Sequence changes in a minibinder against a CENP-V/GFA domain-containing protein

The target is a CENP-V/GFA domain-containing protein from Protostomia, and the chain shown may be one domain of it.

Target sequence: MTSEENSNKTEGEEQTPVKLVEITGGCHCGAVRYKAKTIEDVVLCDCNCSICAKKRLNGFVVRKEDFILLQGADNITIYTFNTGQAKHMFCKTCGVQSFYIPRSDPEGYSIMINCVDPGTVKSATKEAFDGRNWEQAVLTKHF

The binder is a 65-residue minibinder.

Starting sequence: PPLNMSERDFYALIRKVRRMRRQDERELLTARQYRRLLFYERILFYHEYYYRPDAKETVRELLNQ

Computed backbone of the complex, before any changes:
């Protein structure tokens, strides 16, 4: 499959049913590992809120039922703030955040694209999310 | 809090999502339809969180009927 250099996902994919593919990923040191199911052409949330900016978070959501933590549950620290709805999870050993529970999708996981093992995600397109104006932005978050 | 749905609109969306989830299980959705399914599920779960904290049936239970 040859995709266009601009990572535009509008043409052929909208005509054809997709199969969910299995992805794997994890932290840097290997203590935290997961598998999940998703489509191959993902849309990344590019949020401008303070924590996402500080962490440079770019992720796509998978449903909770499509995510399995393979190892490292006891090696994850959880950071919450404000209302506690977002649960930021990262490896206690290396500090890398490979996924988290976003405020927008409490029954999902946001998967950090940079921590997905290579070979399955075909394209990743960023879409801006104005997380500094979250209540309005979430109404139109189609990704 | 975001978007409040009427009971009628809520149950209409529940039915739509149930149909889309069955299509997803059969691998019949396009990529755009899959992303729309995730969006509709977000709306349902968010509505539950803000407006249905003590509901007799959860969104998860309703989707599995």
């Amino acid at each position: 499959m040859t995709s266009e250099e601009n990572s535009n996902k509008t043409e052929g994919e909208e005509q054809t049913p997709v199969k969910l593919v299995e992805i794997t990923g994890g932290c840097h040191c290997g203590a935290v590992r997961y598998k999940a199911k998703t489509i191959e052409d993902v849309v990344l949330c590019d949020c401008n809120c303070s924590i996402c900016a500080k962490k440079r978070l770019n992720g796509f959501v998978v449903r909770k039922e499509d995510f399995i933590l393979l190892q490292g549950a006891d090696n994850i620290t959880i950071y919450t703030f404000n209302t506690g709805q977002a649960k930021h999870m990262f490896c206690k050993t290396c500090g890398v955040q490979s996924f988290y529970i976003p405020r927008s999708d409490p029954e999902g996981y946001s998967i950090m694209i940079n921590c997905v093992d290579p070979g399955t995600v075909k394209s990743a397109t960023k879409e801006a999310f104005d997380g500094r104006n979250w209540e309005q932005a979430v109404l139109t978050k189609h990704f | 809090p975001p978007l409040n749905m009427s009971e009628r609109d809520f149950y209409a969306l529940i039915r739509k999502v149930r149909r889309m989830r069955r299509q997803d299980e059969r691998e019949l959705l396009t990529a755009r339809q899959y992303r729309r399914l995730l969006f509709y599920e977000r709306i349902l779960f968010y509505h539950e969180y803000y407006y249905r904290p003590d509901a007799k049936e959860t969104v998860r239970e309703l989707l599995n009927q």

The structures described here are computed models, and whether a swap strengthens, weakens or preserves binding is likewise a computed judgement, not a measurement.

Consider first F to L at position 45, in the binder's second helix. It is predicted to hurt binding to the target. In the starting design F45 rests against the target's E107, and L45 still reaches the same residue. The contact therefore survives in name, but leucine is smaller and lacks the aromatic ring, so a thinner contact is a plausible reason for the loss. F45 stays.

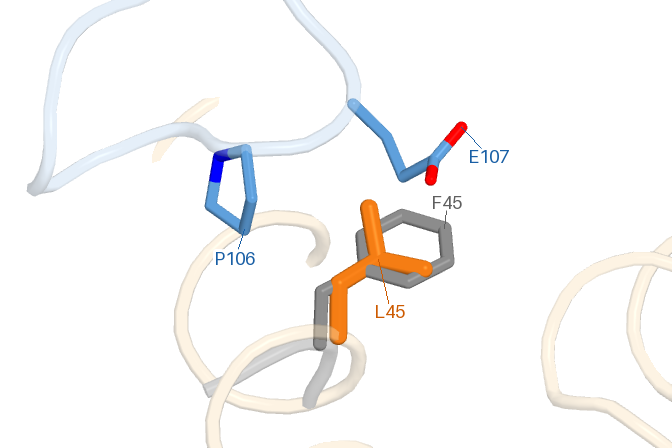
Close-up of F45L with target residues P106 and E107; the old side chain is gray, the new one orange and the target's residues blue. The close-ups each come from a single predicted structure, whose polar contacts are dashed; a bond that most other predictions lack is treated as absent in the text.

Two swaps in the second helix are evaluated together next, A to F at position 31 and Y to E at position 46, and the resulting binder is predicted to be far looser than the best design so far. A31 makes only slight contact with the target's E13, T16, V18 and I39, while Y46 lies against W134. With both swaps the model no longer places the binder with confidence, so no new contacts can be read. Exchanging an aromatic residue for a charged one beside W134 probably costs something, but the pair does not show how much belongs to either swap.

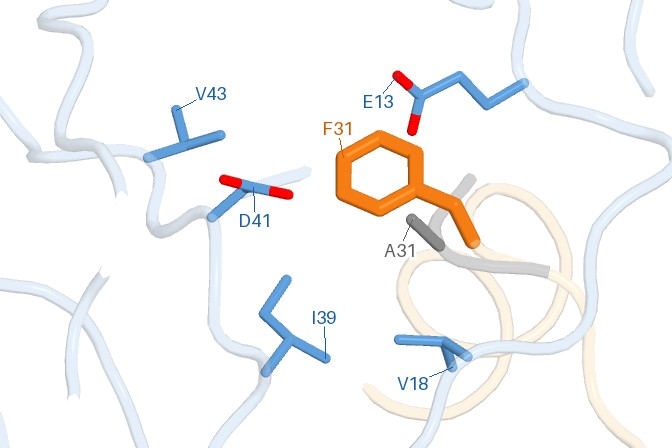
Close-up of A31F with target residues E13, V18, I39, D41 and V43.

The next design carries L to P at position 28, in the loop before the second helix, and E to D at position 41, within that helix. Its engagement with the target likely fades. Both positions touch the target only lightly, before and after: residue 28 near P17, with V18 added for the proline, and residue 41 near R63. The visible losses are next door, where E27 leaves K19 and T30 leaves E14. Proline restricts a backbone, which may disturb this loop, though the two swaps are not separated.

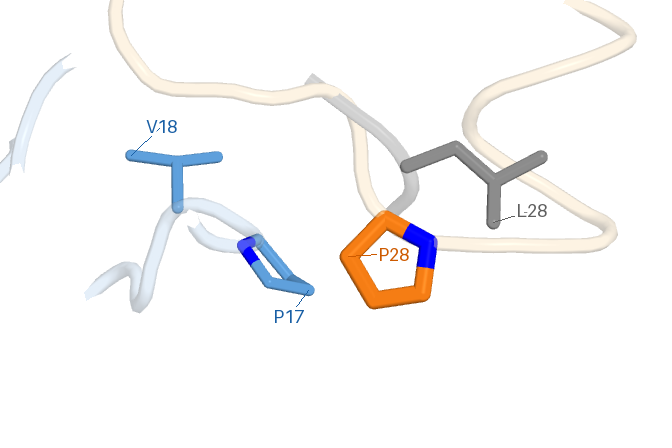
Close-up of L28P with target residues P17 and V18.

R to F at position 21, in the first helix, is a single swap, and it is predicted to hurt binding badly. R21 forms a salt bridge with the target's E65, although it also sits near the like-charged R63. Phenylalanine cannot form that salt bridge, which is the likeliest reason for the drop. The model gives no trustworthy placement for the new design, so what F21 does instead is unknown. R21 is kept.

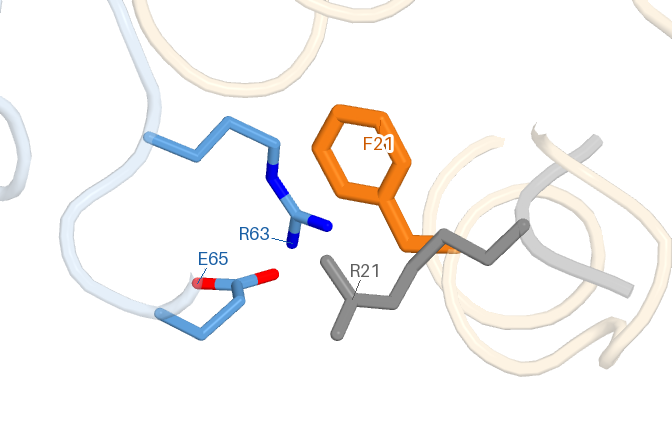
Close-up of R21F with target residues R63 and E65.

It is L to D at position 38, in the second helix, together with R to E at position 60, in the third, that is evaluated next, and the result is predicted to be a far looser binder than the best design so far. L38 lies against the target's R63, and R60 forms salt bridges with E65 and E107. Glutamate at position 60 would put a negative charge where the target already has two, so repulsion is a reasonable suspect. The binder's placement is again uncertain, and the share due to L38D cannot be told from this pair.

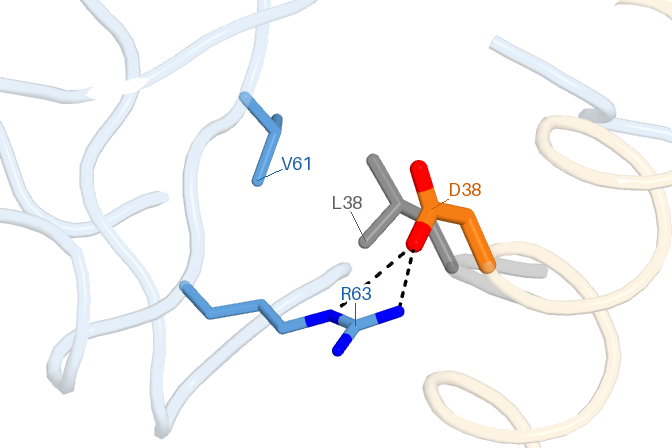
Close-up of L38D with target residues V61 and R63.

For Y to H at position 46, in the second helix, engagement with the target likely fades sharply. Y46 lies against W134, whereas H46 turns up against S104 and loses the tryptophan. The rest of the interface shifts too: A31 and Y34 gain V18 and R35 gains I39, but R21 loses its salt bridge with E65, E27 leaves K19 and F39 leaves H142. Histidine is smaller and more polar than tyrosine, and probably a poorer partner for W134. The best design so far is still the starting one.

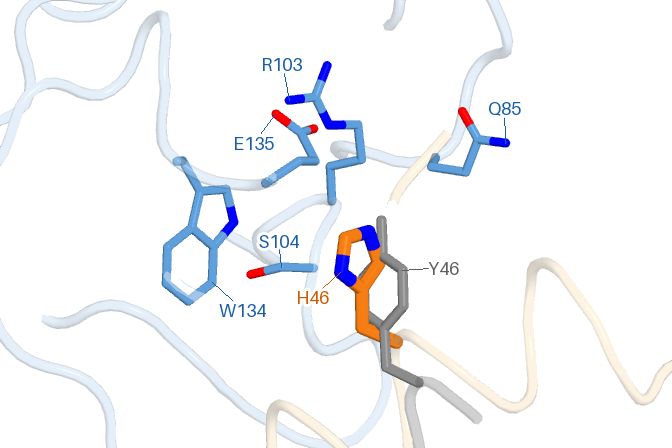
Close-up of Y46H with target residues Q85, R103, S104, W134 and E135.

Next come D to V at position 24, in the first helix, and L to F at position 29, in the loop before the second. Together they are predicted to help binding to the target. D24 gives up a salt bridge with R63, and V24 rests on L20 instead. Residue 29 keeps its backbone-to-backbone hydrogen bond with V18, and the new phenylalanine side chain also covers V18, K19 and L20. T30 gains a hydrogen bond to the backbone of E14, and R42 gains contact with V138. Greater nonpolar contact around V18 and L20 may explain the gain, but the two swaps are not tested apart. Both are carried forward.

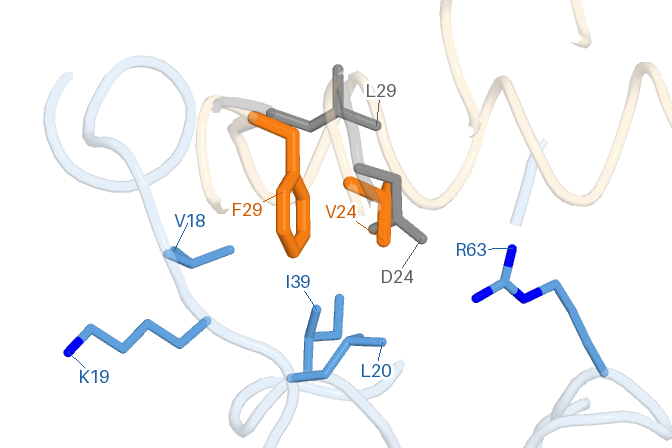
Close-up of L29F and D24V with target residues V18, K19, L20, I39 and R63.

It is F to K at position 39, in the second helix, that is evaluated on this new background, and the resulting binder is predicted to be about as tight as the best design so far. F39 lies against L139, K141 and H142, while K39 only grazes the last two. P2 gains contact with E135 and V138, but R42 leaves V138 and comes near the like-charged K141. Gains and losses may roughly cancel, though the contacts do not prove it. F39 is retained.

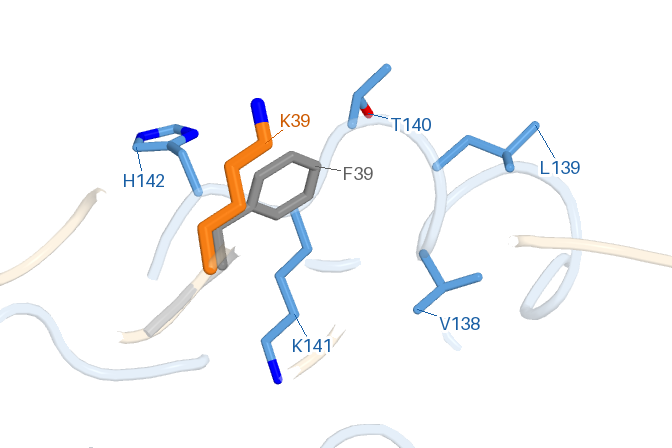
Close-up of F39K with target residues V138, L139, T140, K141 and H142.

The design with R to V at position 21 and L to D at position 38 likely loses much of its engagement with the target. Valine cannot replace the salt bridge between R21 and E65, which is the clearest inference here. Aspartate near R63 might be expected to attract it, so simple charge does not explain any harm from L38D. With no reliable placement of the binder, the two effects remain entangled.

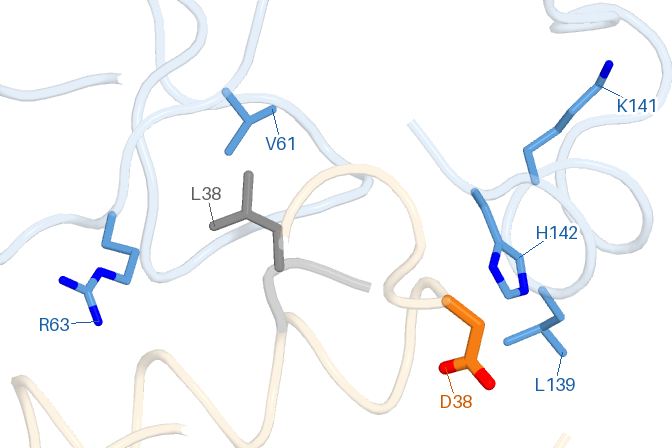
Close-up of L38D, laid onto the earlier design's pose, with target residues V61, R63, L139, K141 and H142.

F to Y at position 29, in the loop, and Y to M at position 34, in the second helix, make up the next design, which is predicted to bind far more weakly. The contacts look surprisingly similar. Y29 keeps its backbone hydrogen bond with V18 and its contact with V18 and L20, losing only K19, and M34 still meets L20 and I39. Elsewhere V24 leaves L20, F39 leaves L139, and R42 moves from V138 to K141, a residue of like charge. These changes hardly seem to account for so large a drop, and the pair does not reveal which swap matters more.

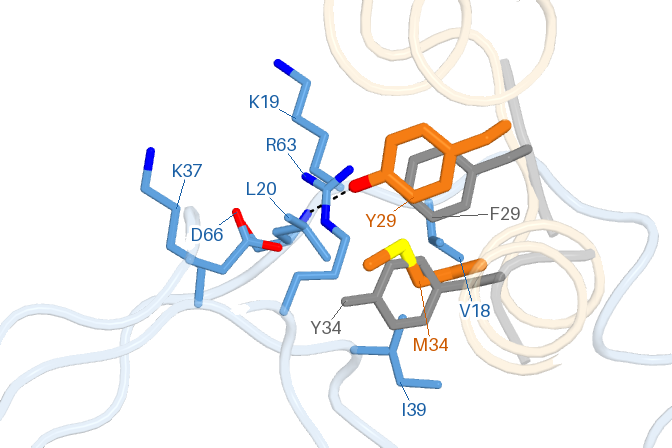
Close-up of F29Y and Y34M with target residues V18, K19, L20, K37, I39, R63 and D66.

With Y to F at position 34 and R to N at position 36, both in the second helix, the resulting binder is predicted to be about as tight as the best design so far. F34 keeps the contact with L20 and I39, so the tyrosine's hydroxyl appears to matter little there. R36 only grazes H142, whereas N36 forms a hydrogen bond with it, and Y49 gains firmer contact with Q85. Neither gain shows up as tighter predicted binding, and neither swap is carried forward.

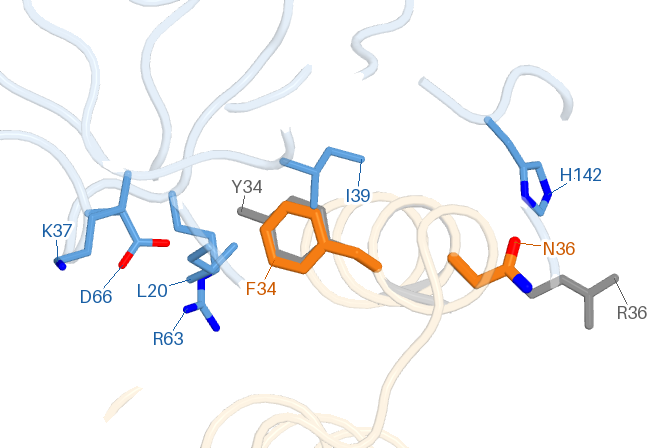
Close-up of Y34F and R36N with target residues L20, K37, I39, R63, D66 and H142.

The next design combines Y to D at position 34 with Y to F at position 49, both in the second helix, and its engagement with the target likely fades sharply. Y34 sits against L20 and I39, and Y49 has only light contact with Q85. A charged aspartate is poorly suited to two nonpolar neighbours, which makes Y34D the more suspect swap, but not a proven cause. The binder's placement is too uncertain to show new contacts.

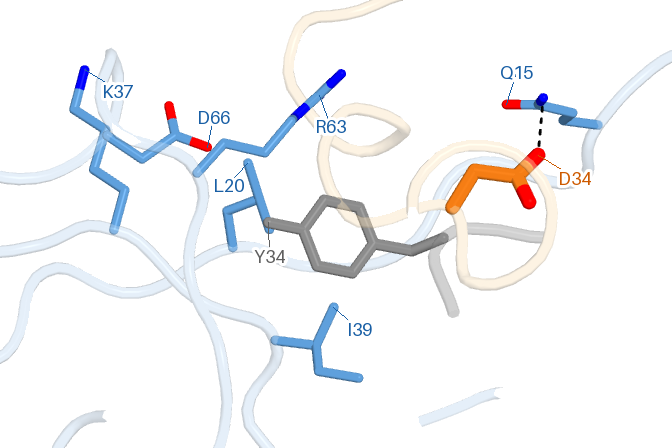
Close-up of Y34D with target residues Q15, L20, K37, I39, R63 and D66.

F to R at position 29, in the loop, and R to D at position 42, in the second helix, are predicted to hurt binding severely as a pair. R42 forms a salt bridge with D105, a hydrogen bond to the backbone of V138, and contacts with S104 and V138. Aspartate would face D105 with the same negative charge, a likely source of harm. F29R also removes the aromatic side chain from V18, K19 and L20, so the damage cannot be assigned to one position, and the model gives no dependable pose.

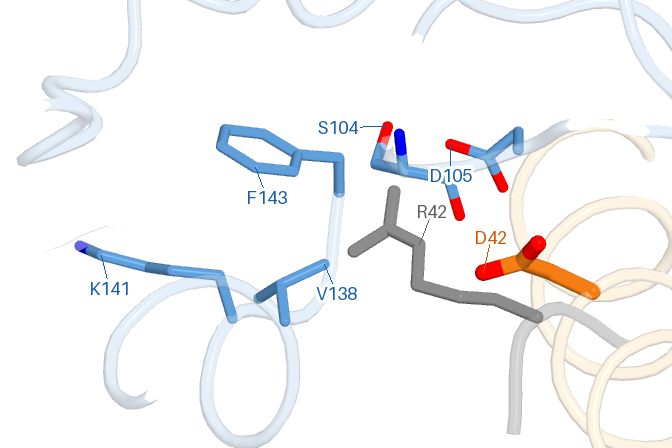
Close-up of R42D, laid onto the earlier design's pose, with target residues S104, D105, V138, K141 and F143.

It is E to L at position 27 and F to P at position 29, neighbours in the same loop, that are evaluated next, and the resulting binder is predicted to be far looser than the best design so far. E27 rests against K19, but L27 has no lasting contact with the target. P29 keeps the backbone hydrogen bond with V18 yet loses the side-chain contacts with V18, K19 and L20. That hydrogen bond is evidently not enough alone. The lost side-chain contact is a plausible reason, shared between the two swaps.

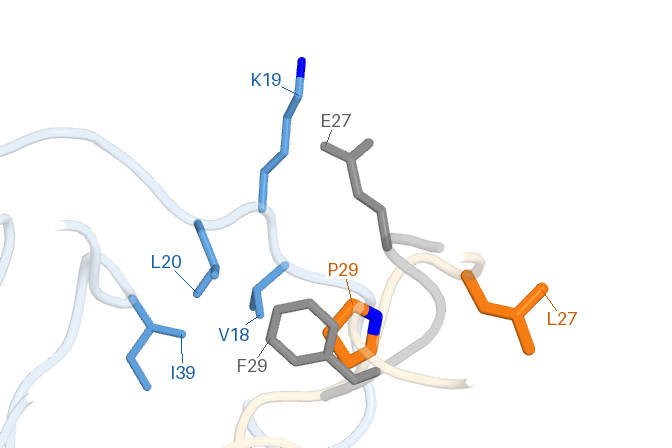
Close-up of F29P and E27L with target residues V18, K19, L20 and I39.

For Y to K at position 49, late in the second helix, engagement with the target likely intensifies. Y49 only grazes Q85, while K49 settles against P106. L3 gains W134 and V138, and L37 gains R63, although V24 leaves L20 and R60 loses its salt bridge with E65. P106 lies between D105 and E107, so a positive charge may suit this acidic stretch, even though the model shows no salt bridge from K49. The swap is carried forward with D24V and L29F.

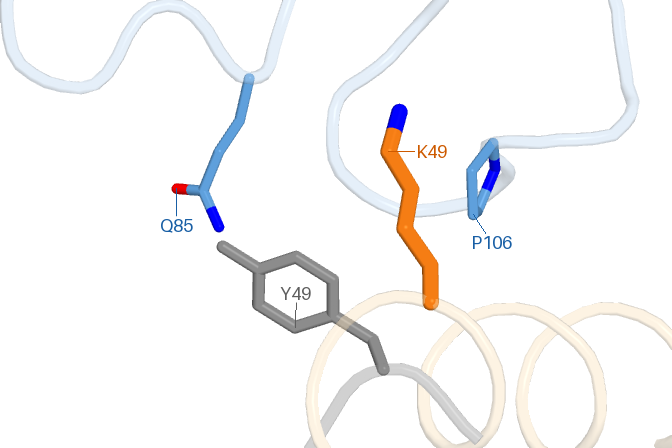
Close-up of Y49K with target residues Q85 and P106.

Consider, on this background, L to F at position 37, also in the second helix. It is predicted to hurt binding to the target. Both L37 and F37 lie against R63, so the direct contact does not explain the result. R42 exchanges its contact and backbone hydrogen bond at V138 for the same kinds of interaction at K141, where the charges are alike. That shift may contribute, but the cause remains open. L37 stays.

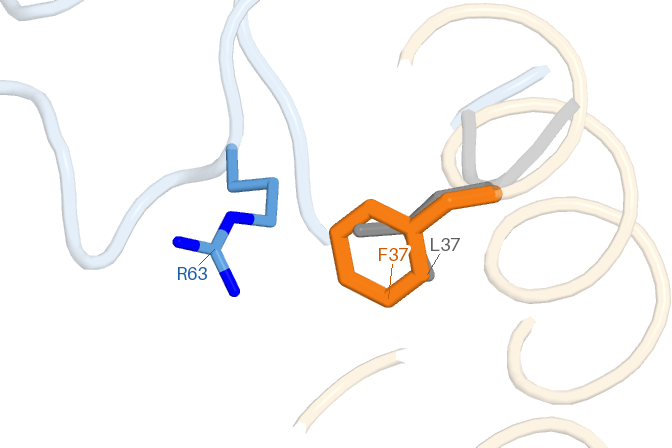
Close-up of L37F with target residue R63.

The best design overall therefore carries D24V, L29F and Y49K, and is predicted to bind far more tightly than the starting one.

Final sequence: PPLNMSERDFYALIRKVRRMRRQVERELFTARQYRRLLFYERILFYHEKYYRPDAKETVRELLNQ

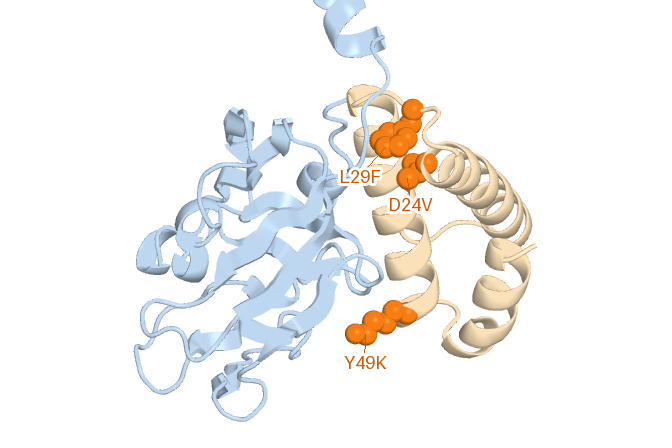
The whole final complex, with the target pale blue, the binder pale orange and the side chains that differ from the start shown as orange spheres.

Taken together, the predictions favor a binder that presents nonpolar and aromatic side chains to the target's V18, L20 and I39. Phenylalanine at position 29 serves the first two, and an aromatic residue at position 34 serves the last two; tyrosine and phenylalanine appear interchangeable there, while designs with methionine or aspartate fare far worse, always alongside a second swap. Tyrosine at position 46 suits W134, and histidine does not replace it. Phenylalanine is favored over leucine at position 45, and leucine over phenylalanine at position 37.

Charge matters at the acidic residues. Arginine at position 21 pairs with E65, arginine at position 42 with D105, and arginine at position 60 with E107 in the final model. Losing the first alone is predicted to be very costly; reversing either of the others is tested only in combination, with equally poor results. Lysine at position 49 is favored beside P106. Position 39 tolerates lysine, and the salt bridge from D24 to R63 seems dispensable, at least when L29F is present. The predictions advise against aspartate at positions 34, 38 and 42 and proline in the loop at 28 and 29, with the reservation that each of these was tried only with another swap.